Q: What is the target, and where does the binder sit on it?

A: The target is a DUF2000 domain-containing protein. The site combines loops bearing proline and leucine with several positively charged lysines and arginines. The binder, a 90-residue minibinder, meets it mainly through its second and third helices.

Q: These are the starting sequences.

Target: MGNGTEKKCVMVVDTGLPVGLAVNAAAVLAVTLGRRIESIVGPDIADASGGLHIGLVDIPIPVLRADTEVLGGVRSRAVATDGLLVVGFTDVAQTSKTYEDYTERTAASAPEDLRYLGVALYGDKKLVNKLTGSLPLLR

Binder: SELSDEERAEIVAVLLALMAEAKEVAEEEGNYIEAELIGDQIDLIEEEPGDAEFYADLFRNMLEVLETYGHTDSDIYAEGKEALEELEAQ

Structure prediction before any mutation:
């Protein structure tokens, strides 16, 4: 596979988030990606003493930033793009205490009322670049 | 705002030089994720024409890279700032 098509992963987080919340959003997205993308985590490795280290993700995952409106637009265009895995993290997700609460509140929300605080994209490198190529790195 | 083919070529030439500088600086500083991102952005510009807003975003991003690492004394940094100002005046 990898049949001439290079894959890329990026995350985009809302510029206005305090650092702790931005880190949490990226962490939640990363765990979800780890389950949904076969073989994204490399093998366990050994150090010079033979100690084992559990394998880490084997591709870069840059975290970019955007204001809320731009982030929402990126998410909308990404879900309309065939061949991309898109994971969204909304204000409802961030403010829900349980998954049940998150589920109920999301089900009661119109799509236009969901605010995306983070989005992860995975797929063909050219598609990901077209959607996110002008966005700055989170610093 | 629409860019003529001549305006686009002039803007892109300065932008690519700025991006090359920023990529080199990111590599020297060990931020290989950032260097790879800049490389991808270079490829994107070379494959498709952008609009003025897209180029302005990239100028701002690349100037920020140089400013972050204190590389603001070069001719290309000054040229990049001037080009961004001209682009934003349109």
């Amino acid at each position: 596979m990898g049949n001439g098509t290079e894959k890329k992963c990026v995350m985009v987080v809302d510029t206005g988030l305090p650092v702790g919340l931005a880190v949490n959003a990226a962490a939640v997205l990363a765990v979800t990606l780890g389950r949904r993308i076969e073989s994204i985590v490399g093998p366990d490795i050994a150090d010079a003493s033979g100690g084992l280290h559990i394998g880490l993700v084997d591709i870069p995952i840059p975290v970019l930033r955007a204001d809320t409106e731009v982030l929402g637009g990126v998410r909308s265009r990404a879900v309309a793009t065939d061949g991309l895995l898109v994971v969204g993290f909304t204000d409802v997700a961030q403010t829900s205490k349980t998954y049940e609460d998150y589920t109920e509140r999301t089900a009661a929300s119109a799509p236009e009322d969901l605010r995306y605080l983070g989005v992860a994209l995975y797929g063909d490198k050219k598609l990901v670049n077209k959607l996110t190529g002008s966005l700055p790195l989170l610093r | 705002s629409e860019l003529s083919d001549e305006e686009r070529a002039e803007i892109v030439a300065v932008l690519l030089a700025l991006m090359a500088e920023a990529k080199e600086v990111a590599e020297e500083e060990g931020n290989y994720i950032e260097a790879e991102l800049i490389g991808d952005q270079i490829d994107l510009i070379e494959e498709e024409p952008g609009d003025a807003e897209f180029y302005a975003d990239l100028f701002r991003n690349m100037l920020e890279v140089l400013e972050t690492y204190g590389h603001t004394d070069s001719d290309i940094y000054a040229e990049g700032k001037e080009a961004l100002e001209e682009l934003e005046a349109q």

How is a change to the binder judged?

A: Each candidate makes one change to the running best and is compared with it. All structures and binding outcomes here are computed rather than measured.

Q: Does tyrosine in place of Glu36 strengthen or weaken the complex?

A: It is predicted to strengthen it, and this candidate becomes the running best. The glutamate, on helix 2, only grazes the target's Pro60, whereas tyrosine rests against target Lys8, Pro60 and Pro62. Aromatic rings pack well on proline, which plausibly explains the gain. Elsewhere, binder Ile33 reaches target Leu137, and binder Asn61 trades a hydrogen bond with the target's Ser134 backbone for one with its Arg139.

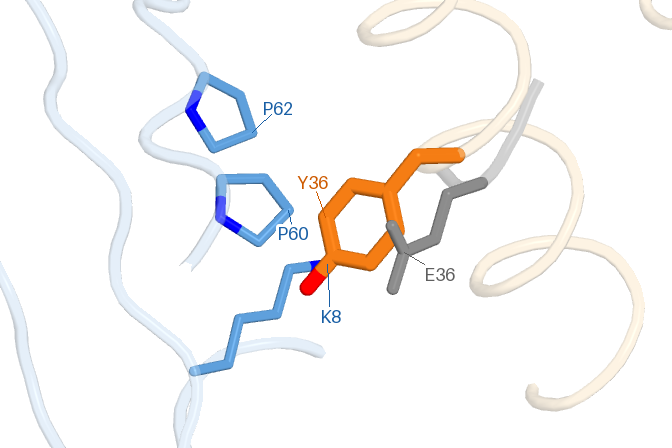
Tyrosine (orange) in place of Glu36 (gray), with target Lys8, Pro60 and Pro62 (blue). These views use one predicted model apiece and draw its polar contacts as dashes; the text goes by what most predictions agree on, which may be fewer bonds.

Q: Is tyrosine in place of Ile33 enhancing, neutral or detrimental for affinity?

A: Strongly detrimental, by prediction, so Ile33 stays. From helix 2, isoleucine touches target Pro60, Pro62 and Leu137, while tyrosine keeps only Pro60. Binder Tyr36 also loses target Lys8 and Pro62, and binder Asn61 loses its bond to target Arg139. The ring seems too bulky here and may unseat its neighbours.

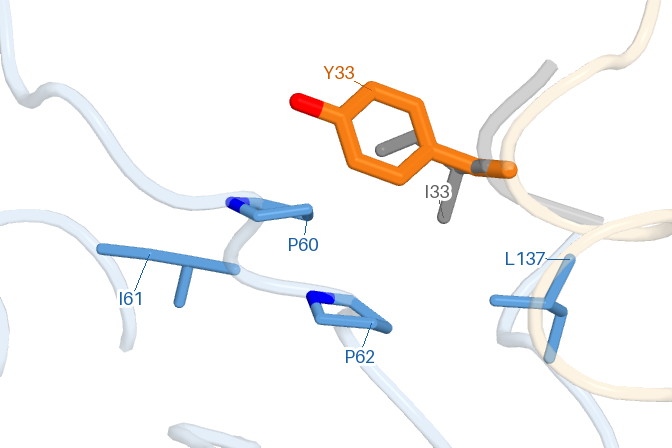
Tyrosine in place of Ile33, with target Pro60, Ile61, Pro62 and Leu137.

Q: What does arginine in place of Glu34 do to the strength of the complex?

A: It greatly weakens the modelled complex and is dropped. Glu34, on helix 2, lies against target Leu137 and forms a salt bridge with target Arg139. The new arginine cannot be placed reliably, so its contacts are unknown. Repulsion between the two arginines is a reasonable guess.

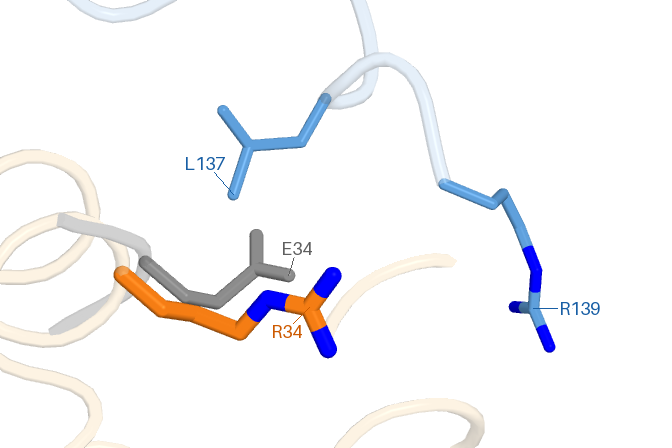
Arginine in place of Glu34, with target Leu137 and Arg139.

Q: What is the expected outcome of phenylalanine in place of Gln41, relative to the running best?

A: Binding is predicted to be impaired, so Gln41 remains. This helix 2 glutamine hydrogen-bonds to the backbone of target Gly133. Phenylalanine touches the same glycine but has no polar group to offer it, and that contact apparently does not make up for the bond.

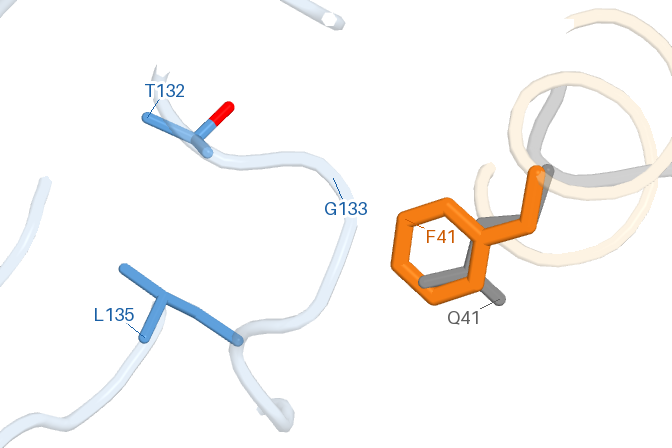
Phenylalanine in place of Gln41, with target Thr132, Gly133 and Leu135.

Q: Where does the candidate with histidine in place of Asp57 stand against the running best?

A: Behind it in predicted binding, and it is set aside. Asp57, on helix 3, both touches and hydrogen-bonds to target Ser134, while histidine only touches it. Binder Asn61 also switches its hydrogen bond from target Arg139 back to the target's Ser134 backbone. The larger ring may fit less comfortably against this loop.

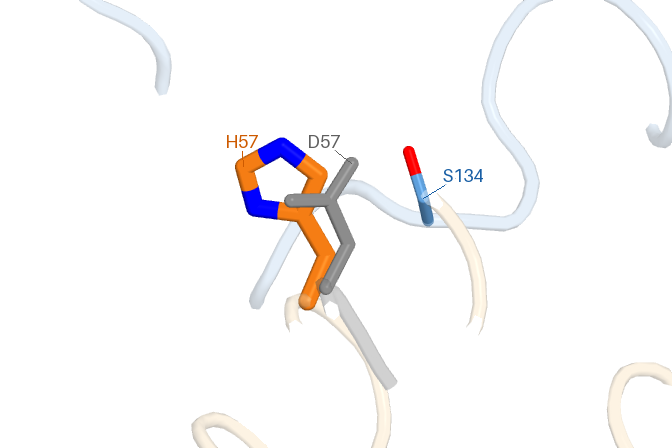
Histidine in place of Asp57, with target Ser134.

Q: How would serine in place of Glu64 change the interaction?

A: It would be expected to weaken it, so Glu64 is kept. The glutamate reaches from helix 3 to form salt bridges with target Arg65 and Arg139, and also leans on the latter. Serine manages just a hydrogen bond to that Arg139. A short, neutral side chain is probably a poor substitute beside these positive charges.

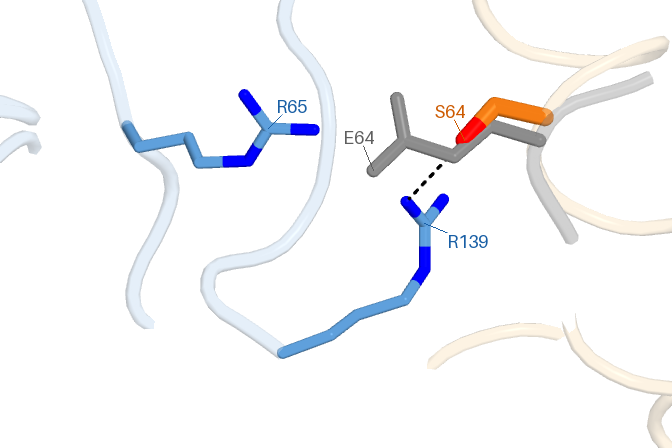
Serine in place of Glu64, with target Arg65 and Arg139.

Q: Does leucine in place of Gly50 strengthen or weaken the complex?

A: It strengthens the predicted complex and is carried forward. Neither residue makes lasting contact with the target from this binder loop, although binder Phe54 gains contact with target Gly133. Leucine might restrict the loop and help position helix 3, but the contacts alone do not settle the reason.

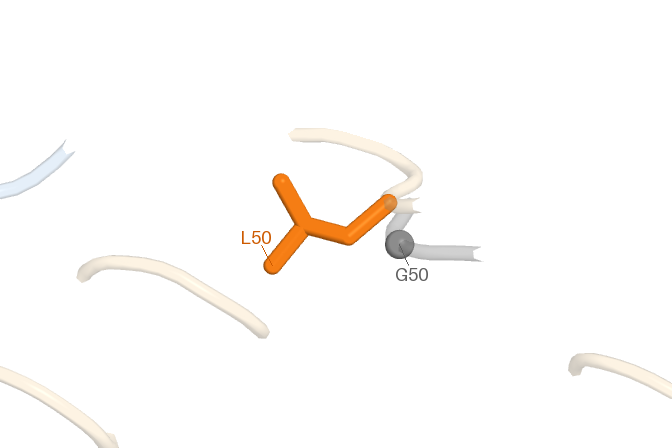
Leucine in place of Gly50, with no target residue near enough to be drawn.

Q: How does histidine in place of Leu44 classify: enhancing, neutral or detrimental?

A: Detrimental to computed affinity, so Leu44 stays. Either residue sits on helix 2 against target Asn129, and the losses lie elsewhere. Binder Tyr36 leaves target Lys8, and binder Glu47 and Glu48 lose their salt bridges to target Lys126 and Lys130, respectively. Histidine may disturb how the binder lies along the target's lysine-rich helix.

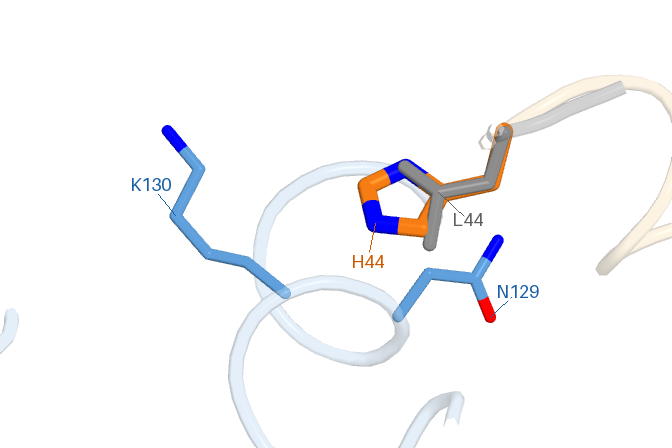
Histidine in place of Leu44, with target Asn129 and Lys130.

Q: What does isoleucine in place of the binder's Asn61 do to the complex?

A: It strengthens it in the prediction, giving a new running best. Asparagine, on helix 3, touches target Pro136 and hydrogen-bonds to target Arg139. Isoleucine gives up that bond and spreads across target Ser134, Leu135 and Pro136, suggesting that this stretch rewards nonpolar packing.

The gain comes despite other losses: binder Glu47's salt bridge to target Lys126 and binder Asp57's hydrogen bond to target Ser134. Contact with target Asn129 passes from the binder's Leu44 to its Asp40.

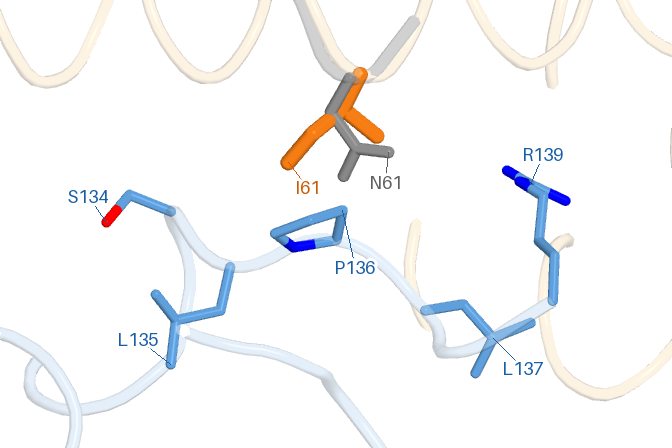
Isoleucine in place of Asn61, with target Ser134, Leu135, Pro136, Leu137 and Arg139.

Q: What binding outcome is expected from asparagine in place of Asp57?

A: It is predicted to be comparable to the running best, which keeps Asp57. Both side chains rest on target Ser134 and are nearly the same size, so the negative charge seems to matter little in this design.

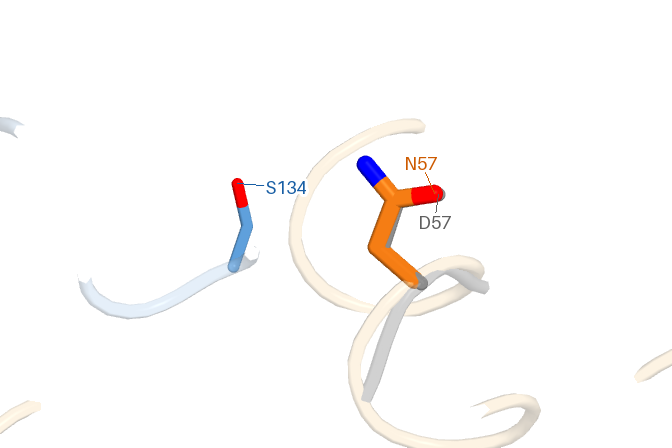
Asparagine in place of Asp57, with target Ser134.

Q: Where does glycine in place of Glu34 leave the candidate relative to the running best?

A: Far behind in predicted binding, so the change is discarded. Glycine loses the salt bridge to target Arg139 and scarcely reaches target Leu137. It also tends to destabilize helices. Lost packing, lost charge and a looser helix 2 could each contribute, and this candidate cannot separate them.

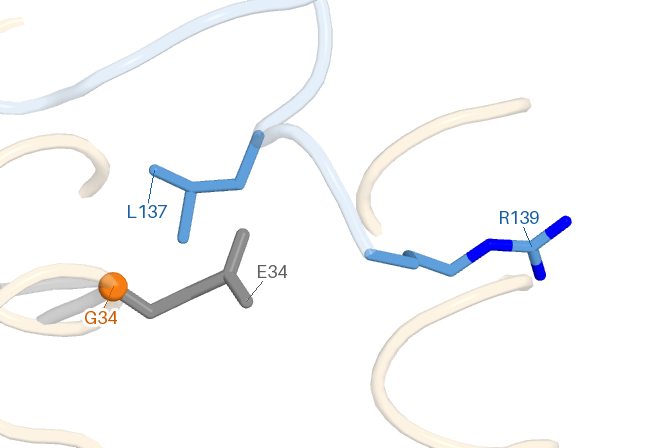
Glycine in place of Glu34, with target Leu137 and Arg139.

Q: How would tyrosine in place of Phe54 change the interaction?

A: Its predicted strength would hardly change, and Phe54 stays. Both rings extend from helix 3 onto target Gly133 and Ser134. Tyrosine adds hydrogen bonds to the backbone of target Asn129 and Lys130, and binder Glu47 regains its salt bridge with target Lys126. However, binder Leu37 loses target Leu137, and binder Gln41 now touches target Gly133 without bonding to it. The gains and losses may cancel.

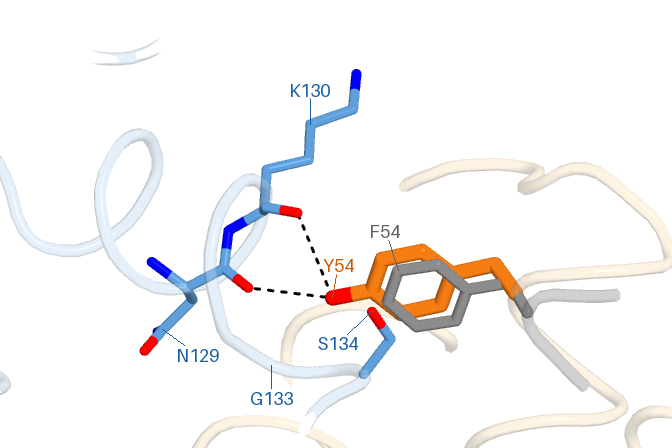
Tyrosine in place of Phe54, with target Asn129, Lys130, Gly133 and Ser134.

Q: Does glutamine in place of Glu34 strengthen or weaken the complex?

A: It does neither appreciably, by prediction, so Glu34 remains. Glutamine keeps the packing against target Leu137 but loses the salt bridge to target Arg139, which gains a hydrogen bond from binder Thr68. Taken with arginine and glycine, this suggests that the position needs a side chain that covers the leucine without repelling the arginine. The negative charge itself appears dispensable.

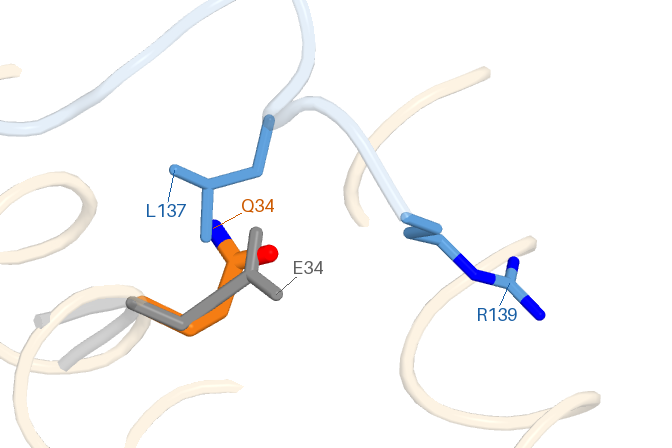
Glutamine in place of Glu34, with target Leu137 and Arg139.

Q: Is leucine in place of the binder's Ile61 enhancing, neutral or detrimental?

A: Severely detrimental to modelled affinity, so Ile61 is retained. Leucine meets the same target residues, Ser134, Leu135 and Pro136, and the only contact lost is between binder Leu37 and target Leu137. That hardly explains so large a drop. Isoleucine branches closer to the backbone, which may give it a better fit.

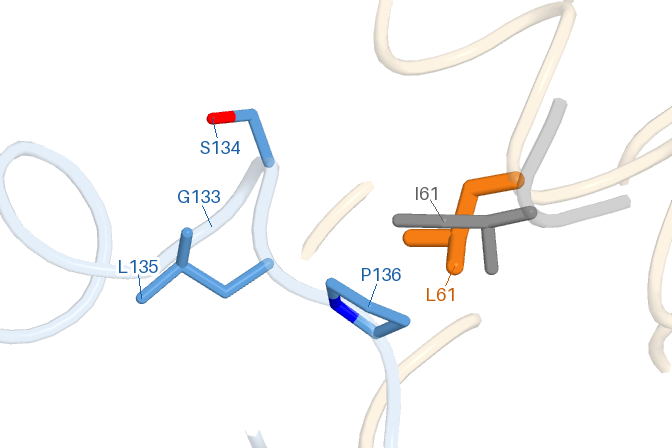
Leucine in place of binder Ile61, with target Gly133, Ser134, Leu135 and Pro136.

Q: What does asparagine in place of Phe54 do to the strength of the complex?

A: It is predicted to weaken it sharply and is not kept. Phenylalanine covers target Gly133 and Ser134, whereas asparagine just brushes the serine. Binder Ile33 loses target Leu137 and binder Asp57 loses target Ser134, although binder Leu37 and Leu44 pick up target Leu64 and Gly133, respectively. Since tyrosine is tolerated, a broad ring lying on this loop is probably what matters.

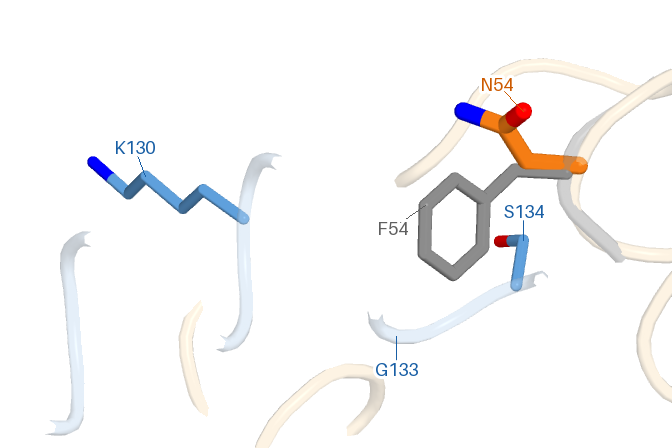
Asparagine in place of Phe54, with target Lys130, Gly133 and Ser134.

Q: What is the expected outcome of valine in place of Leu58?

A: Predicted binding is impaired, so the running best keeps Leu58. Both residues, on helix 3, only skim target Gly133. Binder Leu37 gains target Leu64, but binder Ile33, Asp40 and Glu64 lose their packing on target Leu137, Asn129 and Arg139, respectively. The effect looks indirect, perhaps because valine is smaller and less suited to a helix.

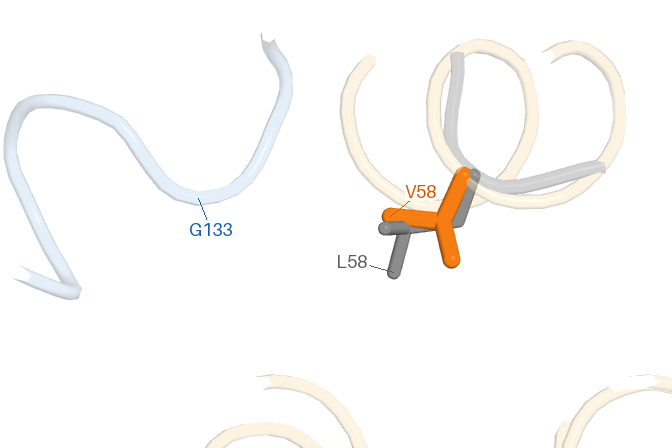
Valine in place of Leu58, with target Gly133.

Q: Where does the candidate with aspartate in place of Glu48 stand?

A: About level with the running best in computed binding, so Glu48 stays. Either acid forms a salt bridge from this binder loop to target Lys130, though the shorter aspartate no longer lies along it. Binder Asp40 and Glu64 also lose their packing on target Asn129 and Arg139, respectively. Keeping the charge pair seems to be enough.

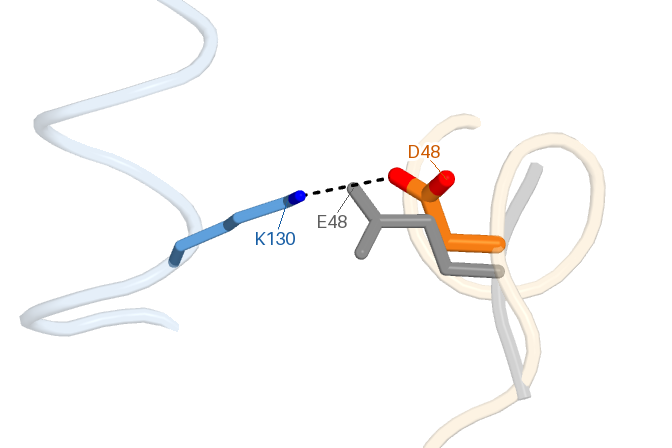
Aspartate in place of Glu48, with target Lys130.

Q: Which design is the best overall?

A: The one with tyrosine in place of Glu36, leucine in place of Gly50 and isoleucine in place of Asn61. It is predicted to bind far better than the starting design, and its interface is modelled with confidence.

Its sequence is: SELSDEERAEIVAVLLALMAEAKEVAEEEGNYIEAYLIGDQIDLIEEEPLDAEFYADLFRIMLEVLETYGHTDSDIYAEGKEALEELEAQ

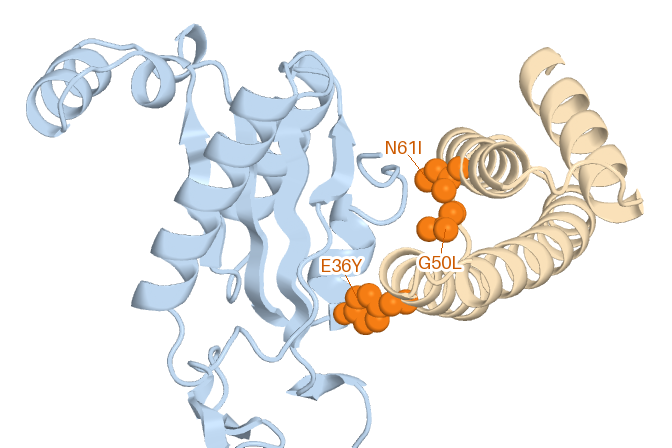
The whole final complex, with the target pale blue, the binder pale orange and the side chains that differ from the start as orange spheres.

Q: What does this target want from a binder?

A: The predictions favor closely fitted packing on its loops. Around the target's Pro60, Pro62 and Leu137, that means the binder's Ile33, Tyr36 and Leu37. Along target Gly133 to Pro136, it means phenylalanine or tyrosine at binder position 54 and isoleucine at 61, with a hydrogen-bonding glutamine at 41 and a compact aspartate or asparagine at 57.

They also favor acidic or polar partners for the positive charges: binder Glu64 for target Arg65 and Arg139, either acid at 48 for target Lys130, and glutamate or glutamine at 34 beside target Leu137 and Arg139. Binder Asp40 pairs with target Lys8 and Lys125, though it and Leu37 are never varied. Leucines at binder positions 44, 50 and 58 appear to help indirectly.

The binder changes the predictions disfavor most are tyrosine at 33, arginine or glycine at 34, asparagine at 54 and even the seemingly mild leucine at 61. Phenylalanine at 41, histidine at 44 or 57, valine at 58 and serine at 64 cost less but are also best avoided.